How does a small protein hold on to a surface that mixes exposed backbone, greasy side chains and charges of both signs? That is the problem posed by this site on ROA7745_01258, a UPF0102 protein from Roseovarius. Every effect on binding described here is estimated from computed structures, and none has been tested at the bench.

The target sequence: MTGQTDINARSAAARARRDAGQRADLSGRSAEARVAAEYERMGYDLIETRWRGTGGEVDFIFAQGDLLVFTEVKKARSIDAAIRSLRTGQMQRIHRAASEYLAHAPNGQLSEVRFDLAAMDGSGHIQLIENAFGHF

The starting 63-residue minibinder: RKVVEEASYNGYEVKAELERTDPDGFKTYSFVVTNEKGKEREFRIRSLESASSVFRIALRILQ

Predicted structure:
Amino acid sequence: MTGQTDINARSAAARARRDAGQRADLSGRSAEARVAAEYERMGYDLIETRWRGTGGEVDFIFAQGDLLVFTEVKKARSIDAAIRSLRTGQMQRIHRAASEYLAHAPNGQLSEVRFDLAAMDGSGHIQLIENAFGHF
Amino acid sequence: RKVVEEASYNGYEVKAELERTDPDGFKTYSFVVTNEKGKEREFRIRSLESASSVFRIALRILQ
């Protein structure tokens, strides 16, 4: 039993890992699900999905150590179109959501914060743009 | 870290450096952009694409 179960578990895990790579992205998973998987592969913890405050919302909140990352996902036919679809008003709403989240989080004032854009094209190619909301 | 590309764009000075290559083939490029007043803005792009392709994406972000 144990030996048979371990072999089956190992085979299933190996298959799942292969399917979760480039091939798993062809299974029809949403753009959001694929982006979250990329962050988790990079060592980030998924804290919130589609978090909504009173004045804004954001697709994901990730954590890595003392860093909180607020990520918006945009999918379009091209990367250029995906980037253009992020409007100034939406960026303001994401900042408001982050401020509200930090005000209620146990150590929010001590957290380092980053705002990211995850852009996906029609072929499923992902560009992760860290600190995408910066100003001069 | 080594500067992989540098250019002027609409009065901005744009400098890209290859920061990291991951085992899965993704590369992380850091960009430092300086405006005409000397203020700096930075961001990073993680991508499977070439440096030149990523540089074009960076220019789109600046538009």

In the starting model, the binder's fourth strand pairs with the target's backbone at L128 and E130. The binder's helix lies against target I79, D80 and I83, while binder Y12, V33, N35, K39 and R41 gather around target F136. Each mutant is built on the current lead and compared with it.

With R44->H and R60->L, the binder is predicted to bind far less tightly. On the pairing strand, H44 keeps the backbone hydrogen bond to target E130. On the helix, L60 still touches target D80 and I83 but gives up the salt bridge to D80. Both mutations remove positive charge beside an acid, and either could be responsible.

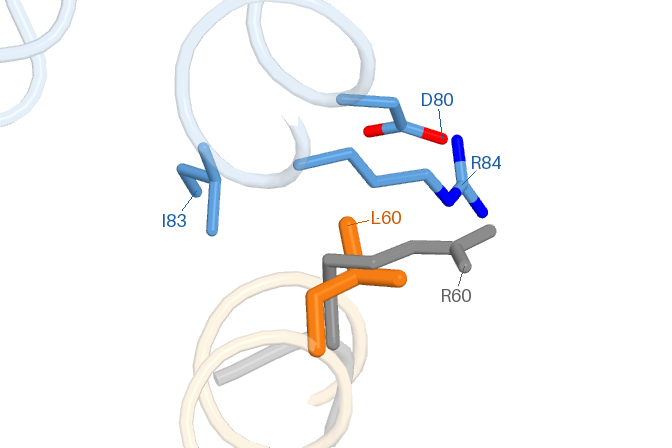
R60->L near target D80, I83 and R84, with the old side chain in gray, the new one in orange and target residues in blue. Dashes in these pictures mark polar contacts in a single prediction; the description keeps to bonds found in a majority of the models.

For R44->S with R46->Y, the predicted verdict is a severely impaired binder. Both strand positions keep their backbone bonds, and binder F26 gains contact with target E38. Tyrosine still covers target M42 and L128, but cannot replace the salt bridge from binder R46 to E38.

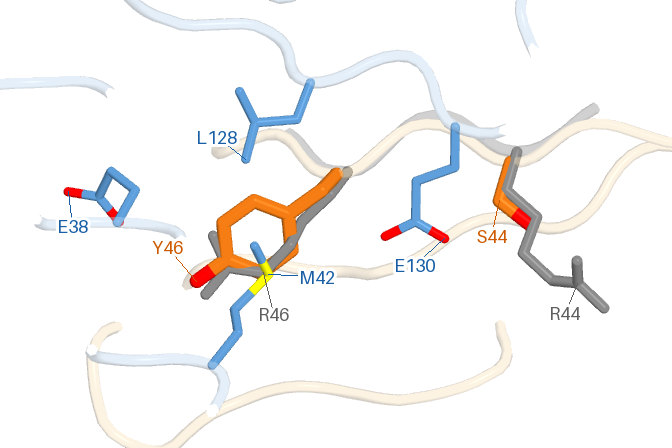
R46->Y and R44->S with target E38, M42, L128 and E130.

Carrying F26->W, the binder is expected to attach more firmly. From the third strand, phenylalanine only grazes target E38 and I126. The larger indole ring settles against both, probably filling space that was left open. This mutant becomes the current lead.

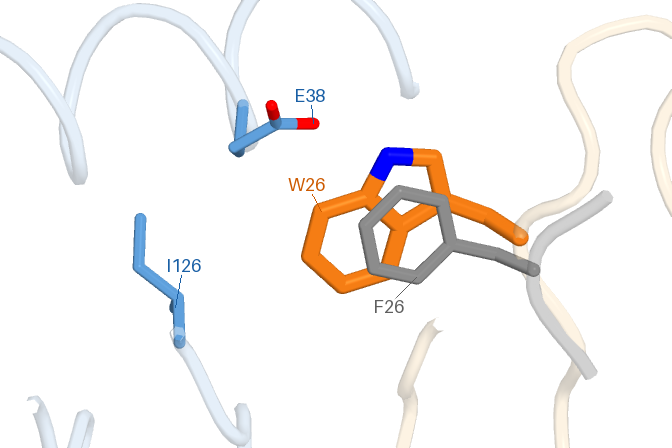
F26->W beside target E38 and I126.

R44->H alone yields a much weaker predicted grip. The backbone bond to target E130 survives, but the salt bridge that R44 makes with it in this lead disappears. Histidine is shorter and mostly uncharged, so reach and charge both plausibly matter. This mutation could account for much of the first mutant's loss.

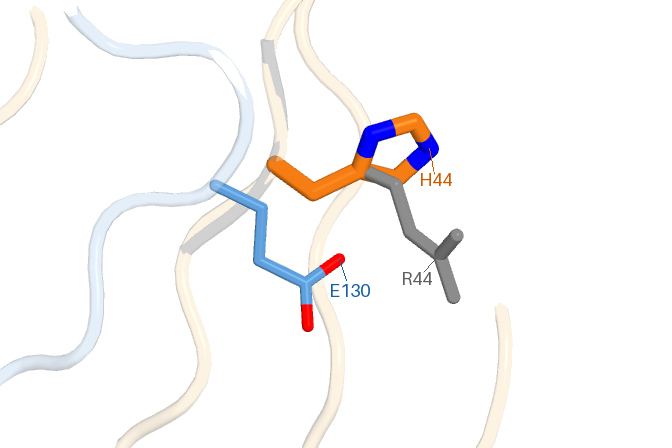
R44->H next to target E130.

With R60->Q, the binder is predicted to bind about as tightly. Glutamine stays against target D80 without the salt bridge, suggesting that this charge pair is dispensable. The lead keeps R60.

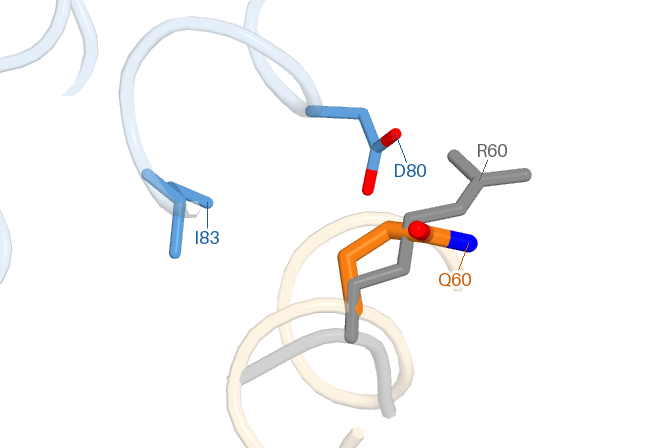
R60->Q with target D80 and I83.

The computed verdict on Y12->M, V33->Q and F43->Y is a greatly impaired binder. In the lead, strand residues Y12 and V33 touch target F136, and F43 rests on target N131. The mutant has no reliable placement on the target. Polar glutamine may suit the F136 pocket poorly, but the three effects cannot be separated.

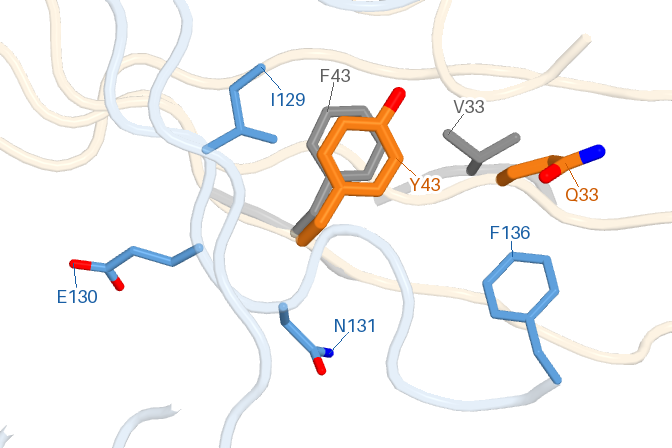
F43->Y and V33->Q with target I129, E130, N131 and F136.

Carrying E40->D, F43->L and R46->Y, all on the pairing strand, the binder is predicted to attach far less firmly. D40 loses a faint contact with target F136, and L43 merely brushes target N131 and its neighbors. Y46 adds a hydrogen bond to target R41, which seemingly cannot offset a lost aromatic ring at 43 and a lost positive charge at 46.

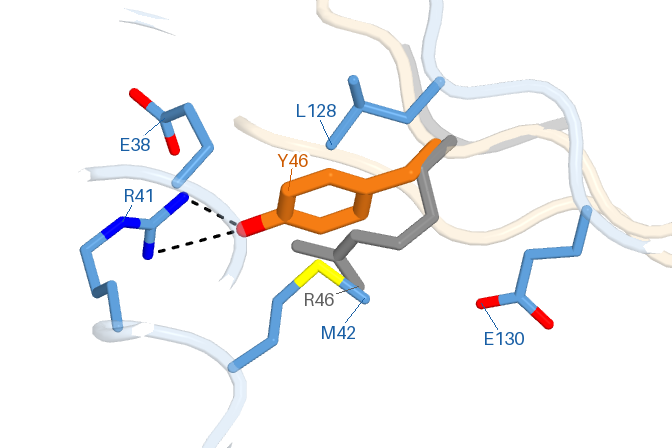
R46->Y among target E38, R41, M42, L128 and E130.

D24->R with E49->D yields a firmer modeled grip. Both sit in loops. D24 has no consistent partner in the current lead, whereas R24 forms a salt bridge with target E38 and lies along target R41 despite their like charges. The shorter D49 turns a glancing contact into a hydrogen bond with target Q127, and binder R46 gains a salt bridge to target E130. The pair shares the credit and is carried forward.

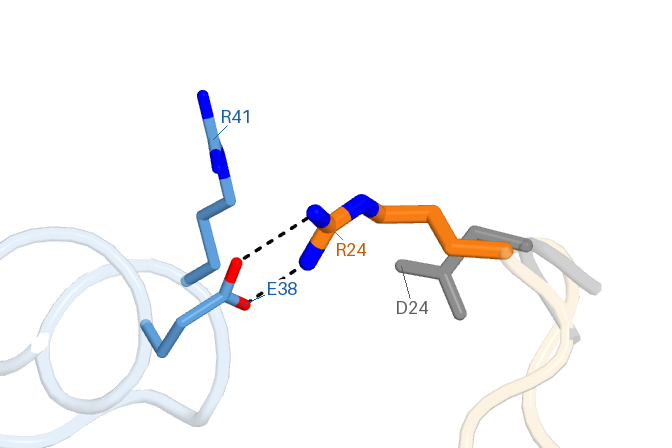
D24->R near target E38 and R41.

With R24->W, E42->L and I57->F, the binder is expected to bind much less tightly. W24 still leans on target R41 but loses the bridge to E38, while binder D22 picks up one to target R41. L42 keeps its backbone bond to target N131, and F57, on the helix, still meets target I79 and Q127. The lost E38 bridge is a suspect, though the contacts hardly explain so large a drop.

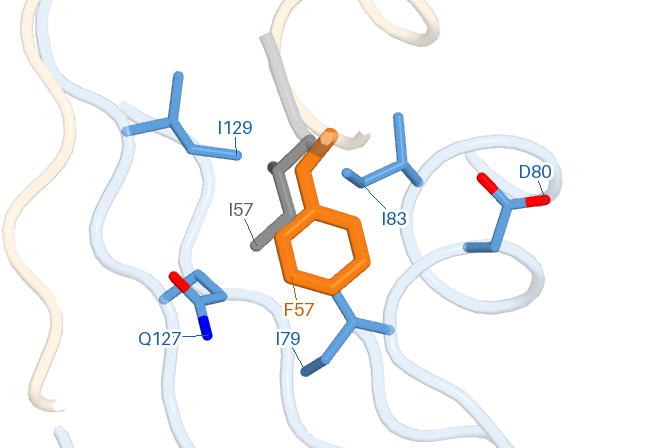
I57->F with target I79, D80, I83, Q127 and I129.

For R41->E, R46->K and R60->I, the prediction is an impaired binder. Binder R41, on the pairing strand, hydrogen-bonds to the backbone of target A132 and G134 and lies against F136. Glutamate engages only target H135, and binder Y12, V33 and N35 also let go of F136. K46 preserves arginine's contacts, while I60 loses the bridge to target D80. The disrupted F136 pocket looks the likeliest cause.

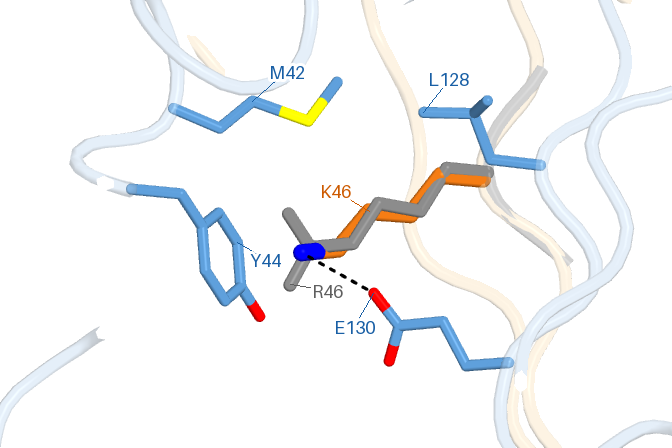
R46->K with target M42, Y44, L128 and E130.

Carrying Y12->L, R46->K and I61->L, the binder is expected to attach more firmly. L12 maintains contact with target F136, and K46 retains the contact with target M42, the backbone bond to L128 and the bridge to E130. On the helix, L61 touches target I83 and I129 more lightly than isoleucine does. These contacts do not explain the gain, but all three mutations enter the current lead.

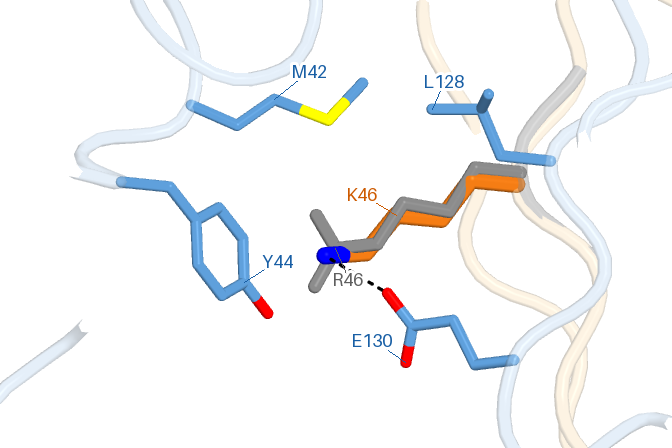
R46->K beside target M42, Y44, L128 and E130.

S50->D, S53->V and I57->T yield a far weaker predicted grip. Neither serine, one in a loop and one on the helix, has a lasting target contact in the lead, while I57 sits against target I79 and Q127. The mutant finds no dependable binding position, leaving the cause unclear.

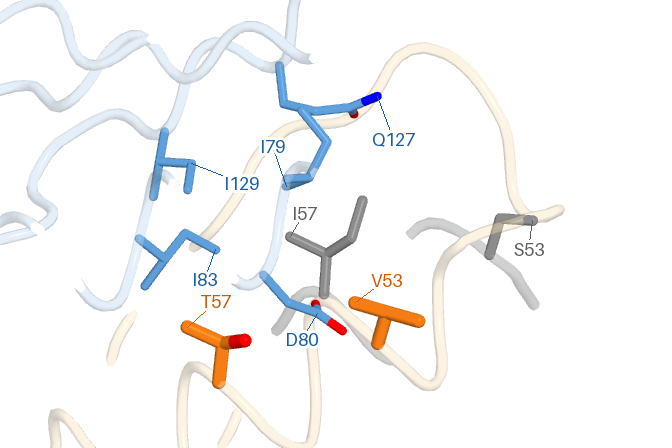
I57->T and S53->V laid onto the earlier design's pose, with target I79, D80, I83, Q127 and I129.

With S47->T and D49->E, the binder is predicted to bind less tightly. T47, on the pairing strand, keeps its hydrogen bond to target Q127, but E49 loses its own and only skims target H125 and Q127. The longer acid may fit this spot less well, although threonine could contribute too.

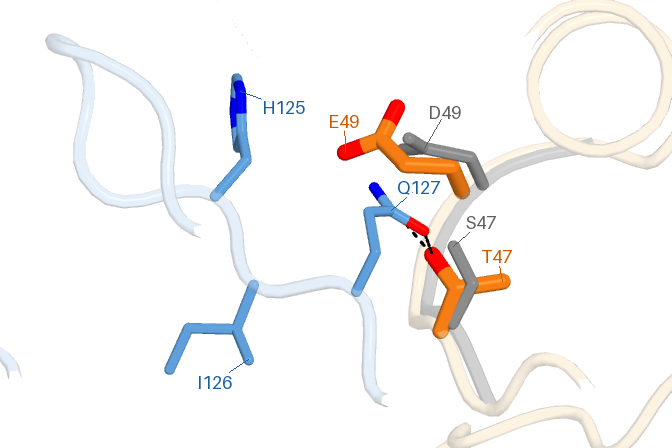
S47->T and D49->E with target H125, I126 and Q127.

The computed verdict on S47->T with I57->T is a roughly equivalent binder. T47 moves its hydrogen bond from target Q127 to the backbone of I126. T57 trades target I79 for I83 and I129 and hydrogen-bonds to Q127, as does binder S53. The new bonds may balance what is lost, and the lead stands.

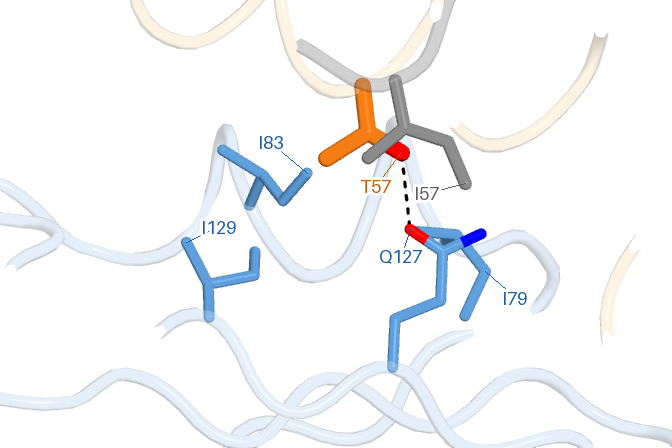
I57->T among target I79, I83, Q127 and I129.

Carrying L12->F, I45->D and L61->F, the binder is predicted to attach far less firmly, and no trustworthy complex emerges. In the lead, I45 on the pairing strand rests against target I129, so aspartate would put a charge on a hydrophobic surface. The bulkier rings might also crowd target F136 and I83.

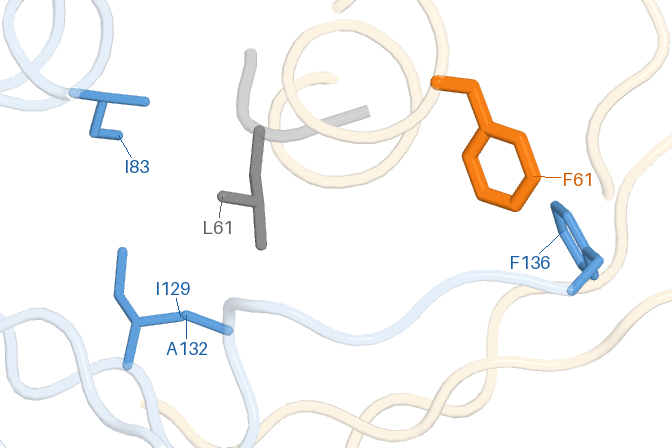
L61->F laid onto the earlier design's pose, with target I83, I129, A132 and F136.

I57->T alone yields much the same modeled grip. Threonine again contacts target I83 and I129 and bonds to Q127, while binder S47 switches to the backbone of target I126. It is not carried forward, but its tolerance here suggests that the earlier collapse with S50->D and S53->V involved at least one of those mutations.

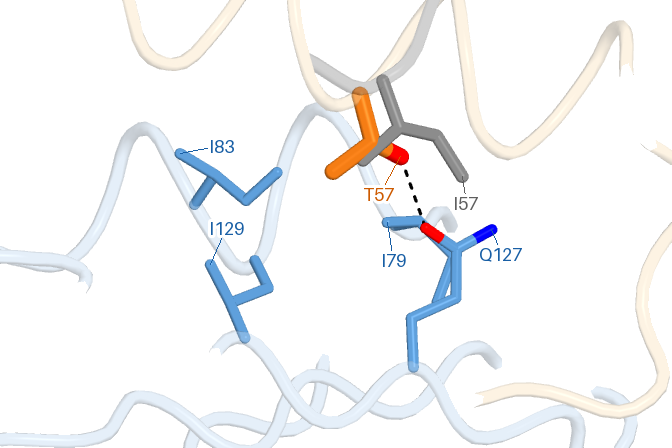
I57->T with target I79, I83, Q127 and I129.

With S47->T alone, the binder is expected to bind less tightly. Threonine bonds to the backbone of target I126 and touches Q127 without hydrogen-bonding to it. The extra methyl group may disturb the fit around Q127, a cost that T57 seems to offset when both are present.

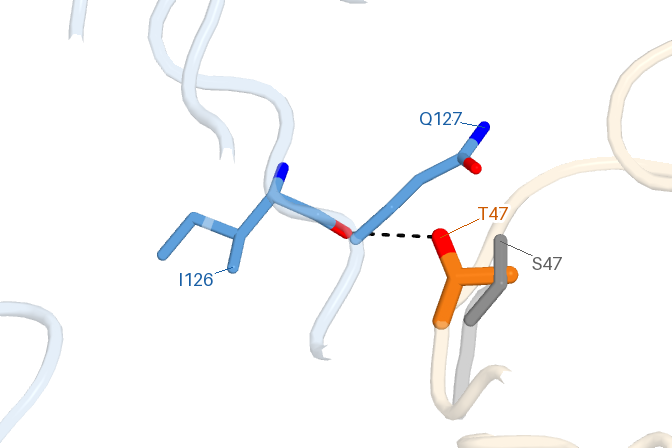
S47->T beside target I126 and Q127.

The best design overall carries Y12->L, D24->R, F26->W, R46->K, E49->D and I61->L. It has a confidently modeled interface and is predicted to bind far better than the starting binder.

Its sequence: RKVVEEASYNGLEVKAELERTDPRGWKTYSFVVTNEKGKEREFRIKSLDSASSVFRIALRLLQ

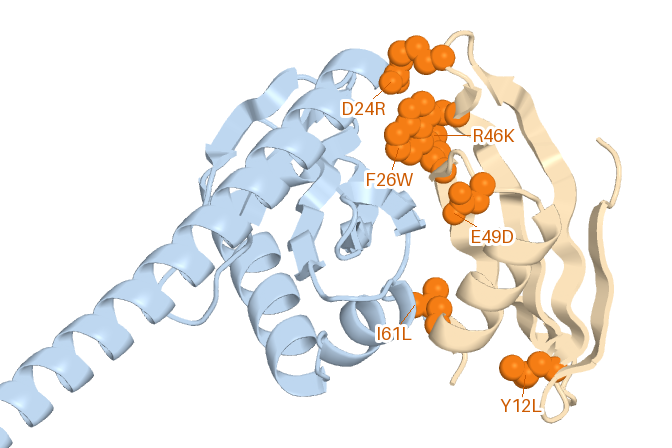
The final complex, with the target in pale blue, the binder in pale orange and side chains that differ from the start as orange spheres.

For this target, the predictions favor a strand that pairs with its backbone at L128 and E130, with arginine at binder position 44, lysine or arginine at 46 and a hydrophobic residue at 45 against target I129. They favor tryptophan at 26, which in the final model covers target E38, M42, I126 and L128, and arginine at 24 facing E38. Target F136 is best enclosed by binder L12, V33, N35, K39 and R41, with F43 resting on target N131 nearby. Short polar side chains, S47 and D49, suit target Q127. The helix has some latitude, accepting threonine at 57 or glutamine at 60.

The clearest things to avoid in these models are histidine at binder position 44 and threonine at 47 on its own. Tyrosine at 46 and acids at 41 or 45 also look unfavorable, though they are seen only alongside other mutations.